Interviewer: Which surface does this minibinder cover on its target, a secreted Neisseria protein? Here are the starting sequences.

Target: MKKQLPILLLLAILPAAKAETHISYPREVAVFIEHAKDCAHFAGEFDPDLPQKEQRRIAAETQAACSTANKQYPKLIRTYRSNARISKVLRQYAHITDYY

Binder: MKEFVRKIFKEVKEDIEEAAKEFPGDEVWKELLEEVEKAESENPDNPERMIALLERIAEIARKERRENPGDSVDVAVILNMAPQYEKRIRARMQ

Predicted complex (target, then binder):
């Protein structure tokens, strides 16, 4: 049950976090966020009723984005553990491992 | 509910059988087929059992990806398909 909810909540997270204040994130954090957003986007696009060719295309896109984000995540959490603002935004994506 | 779950099982079985034909002798597809066959013998119209199957095949797919990062895109399809079908079943249970 809990693993399905993070996917459904992604739309609510993105606009609020970015609209309130201008925050200049380190480049590596910004890159991670883009991959994590792509991961959630493609996972949400997947529909088993699509033709197999489209299922394969979307699954490949999900695999590429989610794998990249998952490789980056542990190092970023360690690197920014003492920065409350950056740690908070990183933890919003803690559930990306549920895809991979 | 029973027909809905049977239809999902049929789709999952067909997808795994098709991919297994493309990769004869591949241990991951042999393992996935075994799970589907086991579930089929247990009457696959029960929503809780179908969810359990979806979670087991997803776990097999995750393990394959961890151990063989250059695996087939069809393994990634299972990882995406399983949670989508689980969501459909759970929505109907409420």
């Amino acid at each position: 049950m809990k693993k399905q909810l993070p996917i459904l909540l992604l739309l609510a997270i993105l606009p609020a976090a970015k609209a309130e204040t201008h925050i200049s994130y380190p480049r590596e954090v910004a890159v991670f966020i883009e991959h994590a957003k792509d991961c959630a986007h493609f996972a949400g696009e997947f529909d088993p009723d699509l033709p197999q060719k489209e299922q394969r295309r979307i699954a490949a896109e999900t695999q590429a984005a989610c794998s990249t984000a998952n490789k980056q995540y542990p190092k970023l959490i360690r690197t920014y553990r003492s920065n409350a603002r950056i740690s908070k935004v990183l933890r919003q994506y803690a559930h990306i491992t549920d895809y991979y | 509910m029973k027909e809905f779950v049977r239809k999902i099982f049929k789709e999952v079985k067909e997808d795994i059988e098709e991919a297994a034909k493309e990769f004869p002798g591949d241990e991951v597809w042999k393992e996935l087929l075994e799970e589907v066959e086991k579930a089929e013998s247990e009457n696959p119209d029960n929503p809780e059992r179908m969810i359990a199957l979806l979670e087991r095949i997803a776990e097999i797919a995750r393990k394959e990806r961890r151990e063989n990062p250059g695996d087939s895109v069809d393994v990634a399809v299972i990882l995406n398909m399983a949670p989508q079908y689980e969501k459909r079943i759970r929505a109907r249970m409420q």

Designer: Mainly a target helix carrying R56, A59, T62 and Q63, a loop running from F46 through D47, P48 and D49, and the terminal Y100. The binder lays its fourth helix across them. All structures and binding effects here are computed, not measured.

Interviewer: What happens with Y85F and R88K in that fourth helix?

Designer: The variant underperforms badly in silico. Both residues still touch target P48, but lysine keeps only the D49 salt bridge, whereas arginine also reaches D47. The binder shifts, gaining a hydrogen bond from its E11 to target Q55 but losing its E22 bridge to R56 and its N80 hydrogen bond to T62.

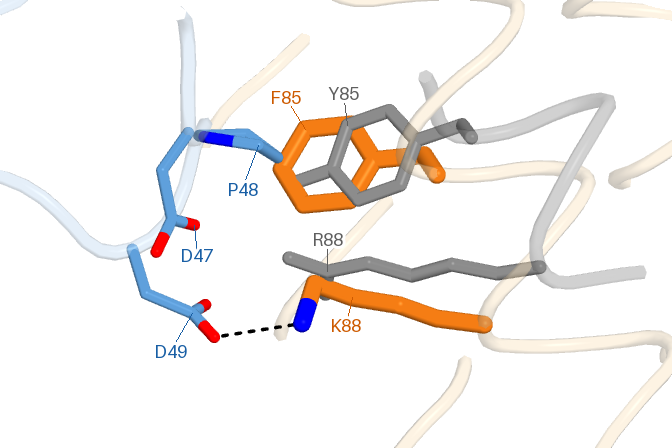
Y85F and R88K near target D47, P48 and D49, with old side chains gray, new ones orange and target residues blue. Throughout, dashed lines are the polar contacts of just the one model drawn; the text goes by what most predictions agree on, which may be fewer bonds.

Interviewer: And R88K alone?

Designer: Predicted binding is weaker, though less drastically, so Y85F probably adds its own cost. The same links to target D47, R56 and T62 disappear. Arginine's broad charged group seems to span the acidic loop better than lysine's compact tip.

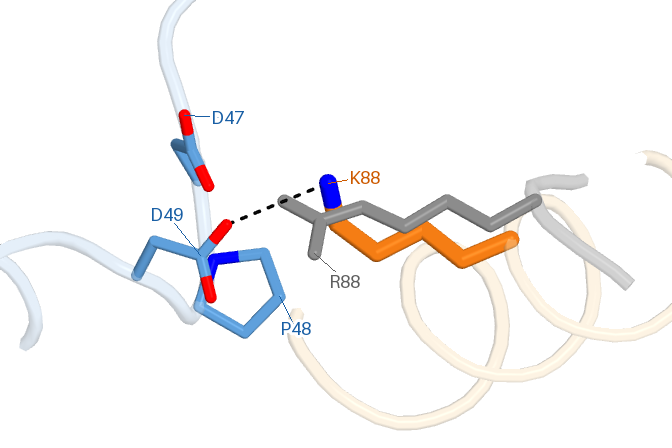
R88K beside target D47, P48 and D49.

Interviewer: How about R65G in the third helix, with D71H in the following loop?

Designer: That comes out behind in the prediction. R65 rests against target Q63 and D71 grazes it, while neither replacement holds a contact. Glycine may also loosen the helix, but the swaps can't be separated.

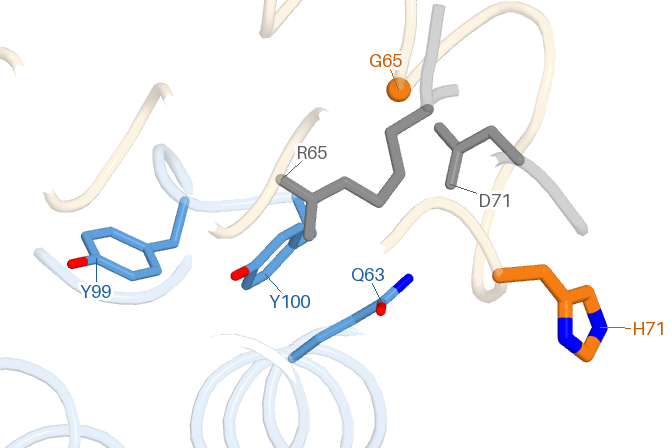
R65G and D71H with target Q63, Y99 and Y100.

Interviewer: What does N80W do, midway along the fourth helix?

Designer: It makes a far poorer predicted binder, with no reliable placement on the target. Asparagine nestles among target F46, A59 and T62, hydrogen bonding to the last. Tryptophan is probably too bulky there.

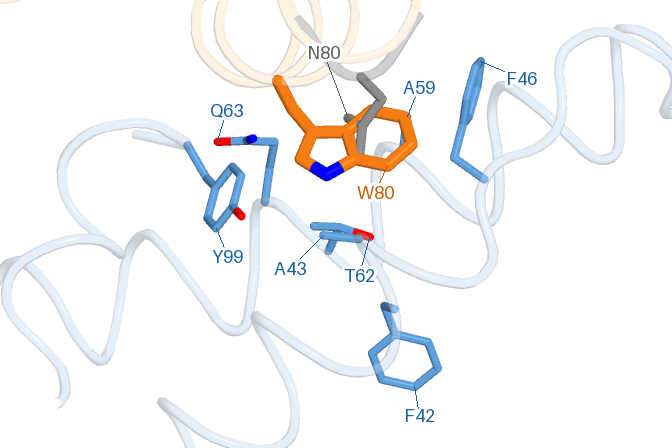
N80W among target A43, F46, A59 and T62.

Interviewer: And V73D, at the start of that helix?

Designer: Predicted binding is much weaker, and the docking becomes uncertain. Valine lies against target R56 and A60. Aspartate might seem a partner for the arginine, but this spot apparently prefers a nonpolar group.

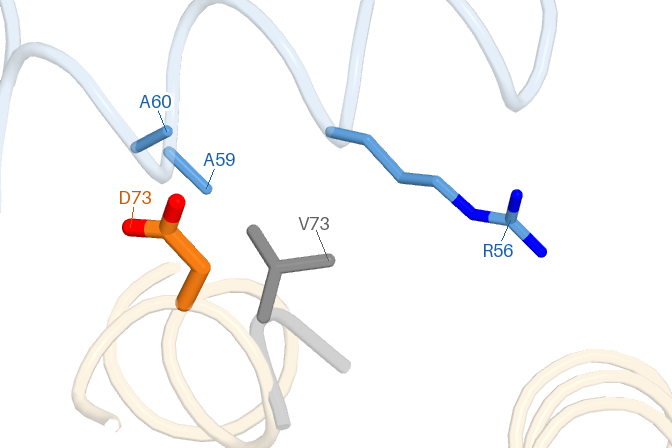
V73D near target R56, A59 and A60.

Interviewer: What about V73K with R88D?

Designer: It falls far behind in the prediction, without a trustworthy pose. Lysine brings positive charge toward target R56, and aspartate brings negative charge toward D47 and D49. Either repulsion could be responsible.

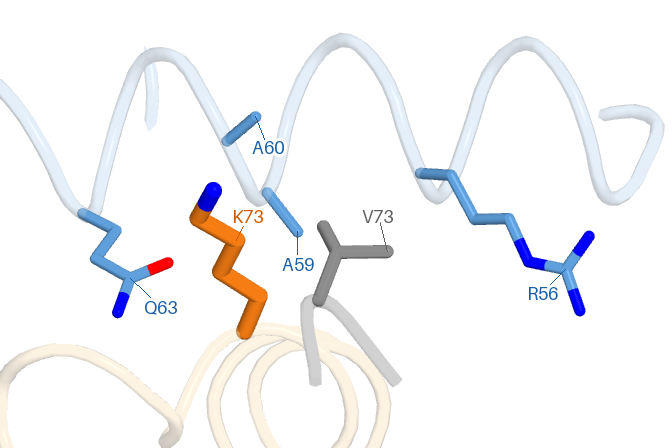
V73K, overlaid on the earlier design's pose, near target R56, A59, A60 and Q63.

Interviewer: How do N80Y and R90Q fare, both in the fourth helix?

Designer: They underperform heavily in silico, leaving no dependable complex. R90 has no lasting target contact to lose, so suspicion falls on another large ring crowding asparagine's place by target F46 and T62.

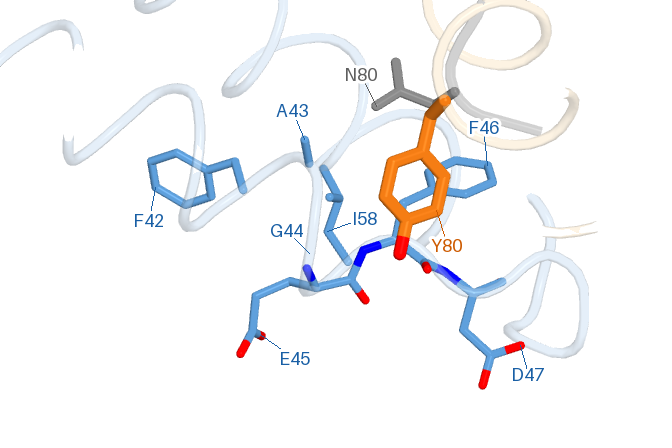
N80Y, overlaid on the earlier design's pose, near target F42, A43, F46 and I58.

Interviewer: And D74E with Q84L, on the same helix?

Designer: This is a much poorer predicted binder, with no settled orientation. D74 pairs with target R56, and glutamate's extra length may misplace the charge. Q84 hydrogen bonds to the backbone of target A43 and F46, which leucine's side chain cannot do. Either could matter.

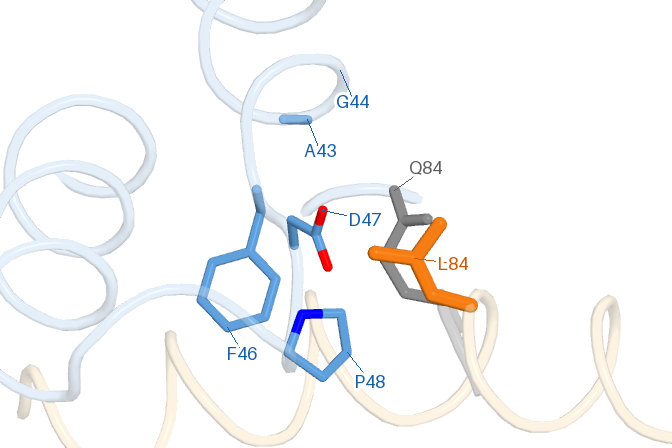
Q84L beside target A43, F46 and P48.

Interviewer: What about A76P, early in that helix?

Designer: It outperforms the starting design in silico and becomes the best design so far. Proline keeps alanine's contacts with target A59 and Q63. Binder N80 and P83 now reach target Y100, and R65 hydrogen bonds to that residue's backbone, though R65 leaves Q63 and V73 leaves A60. Proline is often tolerated near a helix's beginning, and may adjust how this one sits.

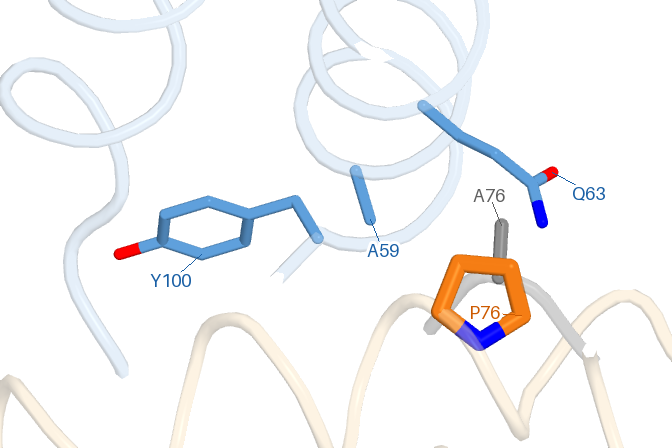
A76P with target A59, Q63 and Y100.

Interviewer: With P76 in place, what do N80Y and Q84M do?

Designer: Predicted binding is far weaker, and the placement is unreliable. Tyrosine again puts bulk at position 80, while methionine cannot reproduce glutamine's hydrogen bond to the target A43 backbone. Both are plausible causes.

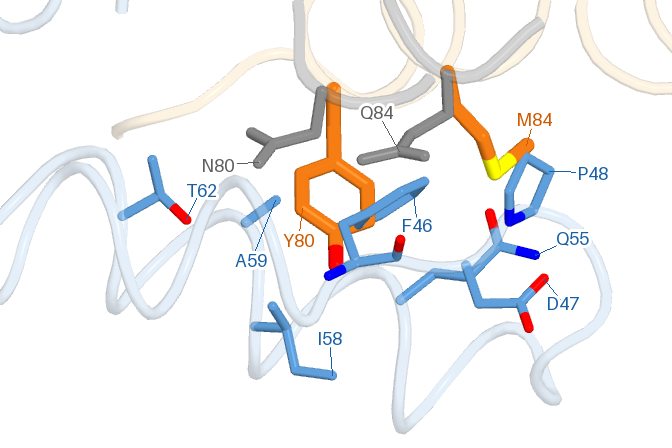
N80Y and Q84M, overlaid on the earlier design's pose, near target F46, P48, A59 and T62.

Interviewer: And E22A in the first helix, together with Q84N?

Designer: The pair comes out far behind in the prediction. Alanine gives up the salt bridge to target R56, and binder V73 loses touch with that arginine too. The shorter asparagine still meets target P48, but bonds to the F46 backbone instead of A43's. Either change could loosen the fit.

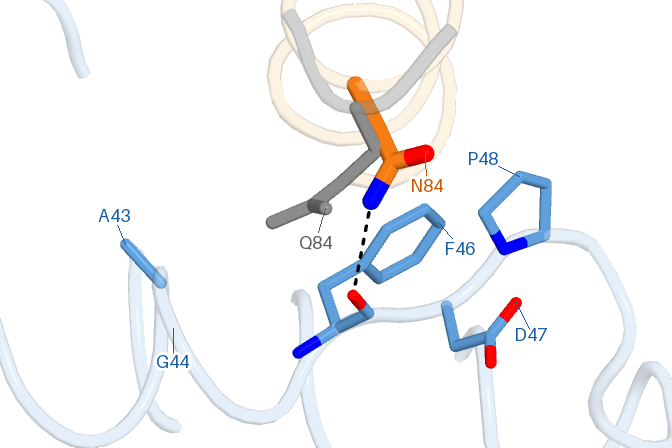
Q84N beside target A43, F46 and P48.

Interviewer: How about N80L and P83K, a helical turn apart?

Designer: This variant is a better predicted binder, and both swaps carry forward. Leucine forgoes the T62 hydrogen bond but fits among target A43, F46, A59, T62 and Y99, suggesting that moderate hydrophobic bulk suits this hollow. Lysine lies along target D98 and Y99, where proline touches Y99 and Y100. Binder R62 gains a hydrogen bond to the D98 backbone, while R65 and Q84 lose their bonds to the target backbone. Neither swap can take sole credit.

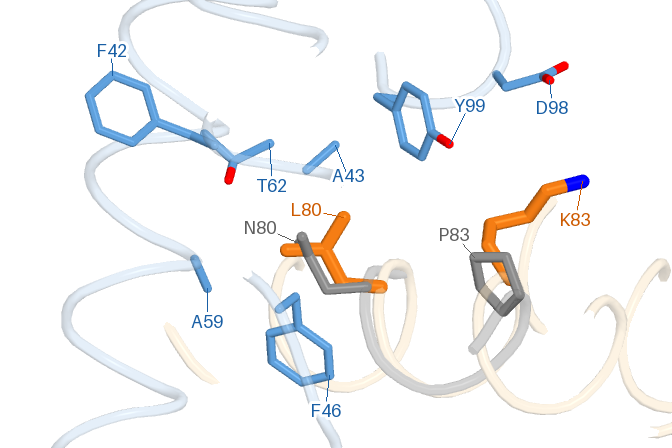
N80L and P83K with target A43, F46, A59, T62, D98 and Y99.

Interviewer: What of V77L and L79E, also in the fourth helix?

Designer: They underperform sharply in silico. The longer leucine stays by target R56 and A59 but trades F46 for Q55. Glutamate abandons L79's contact with target Y99, perhaps because charge suits the ring poorly. Binder E22 and R62 also lose their polar links to the target.

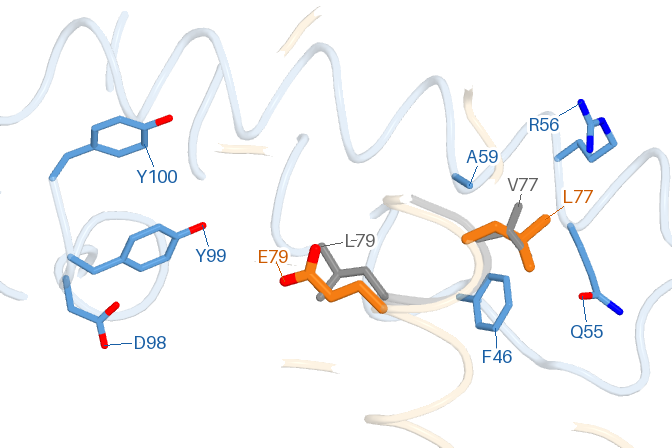
V77L and L79E with target F46, Q55, R56, A59 and Y99.

Interviewer: And R66Q in the third helix, with R88I?

Designer: Predicted binding is weaker. R66 leans on target Y100, which glutamine only brushes. Isoleucine loses arginine's hold on target D47, P48 and D49, consistent with that loop favoring positive charge, though both swaps may contribute.

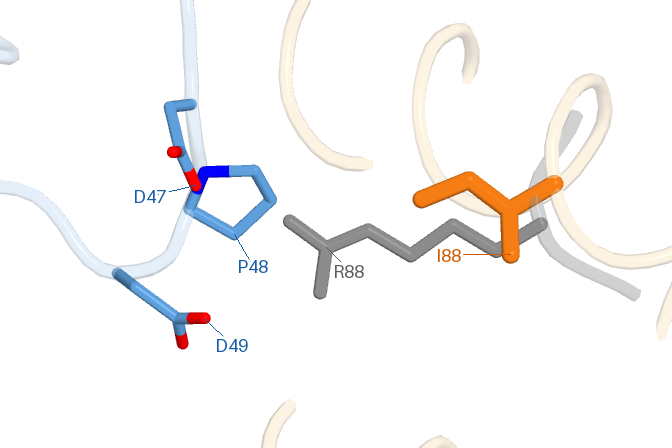
R88I near target D47, P48 and D49.

Interviewer: What happens with R65L in the third helix and M81V in the fourth?

Designer: The variant comes out ahead in the prediction and is now the best design so far. Leucine drops arginine's hydrogen bond to target Q63 but sits against both Q63 and Y100, a plausible home for a nonpolar group. Valine keeps methionine's contact with target F46 and lets go of P48. Binder K83 also gains a salt bridge to target D98. Which swap helps remains open.

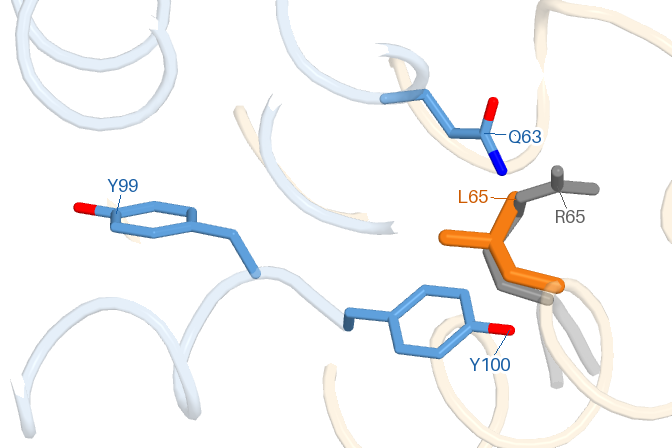
R65L with target Q63, Y99 and Y100.

Interviewer: And K83N on that background?

Designer: It is a far poorer predicted binder. Lysine stretches along target Y99 and pairs with D98, while the short, neutral asparagine scarcely reaches either. Binder L65, P76 and L79 lose contacts too, so lysine's length and charge seem to steady the wider interface.

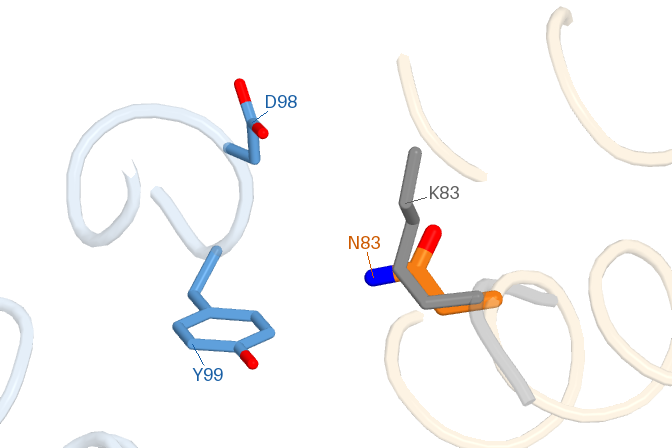
K83N beside target D98 and Y99.

Interviewer: Which design is best overall?

Designer: The one with R65L, A76P, N80L, M81V and P83K. Its predicted binding is much stronger than the starting design's, and its interface is modelled with confidence.

Final sequence: MKEFVRKIFKEVKEDIEEAAKEFPGDEVWKELLEEVEKAESENPDNPERMIALLERIAEIARKELRENPGDSVDVPVILLVAKQYEKRIRARMQ

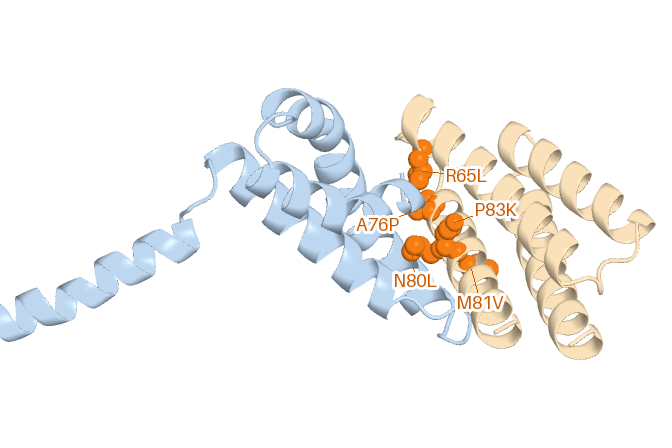
The whole final complex, with the target pale blue, the binder pale orange and side chains that differ from the start as orange spheres.

Interviewer: So what does this target want from a binder?

Designer: The predictions favor a compact nonpolar center ringed by matched charges. Binder V73, P76 and V77 cover the target helix around R56 and A59, L80 fills the hollow by F46 and T62, and V81 adjoins F46. Binder R62, L65, R66 and L79 meet the terminal tyrosines, while Q84 and Y85 rest on target P48. At the edges, binder E22 and D74 pair with target R56, K83 with D98, and R88 with D47 and D49.

They disfavor large aromatics at binder position 80, charge at 73, a short neutral residue at 83 and even lysine in place of R88. Preferences at 22, 65, 66, 74, 77, 79, 81, 84 and 85 are less certain, because those positions change only alongside others.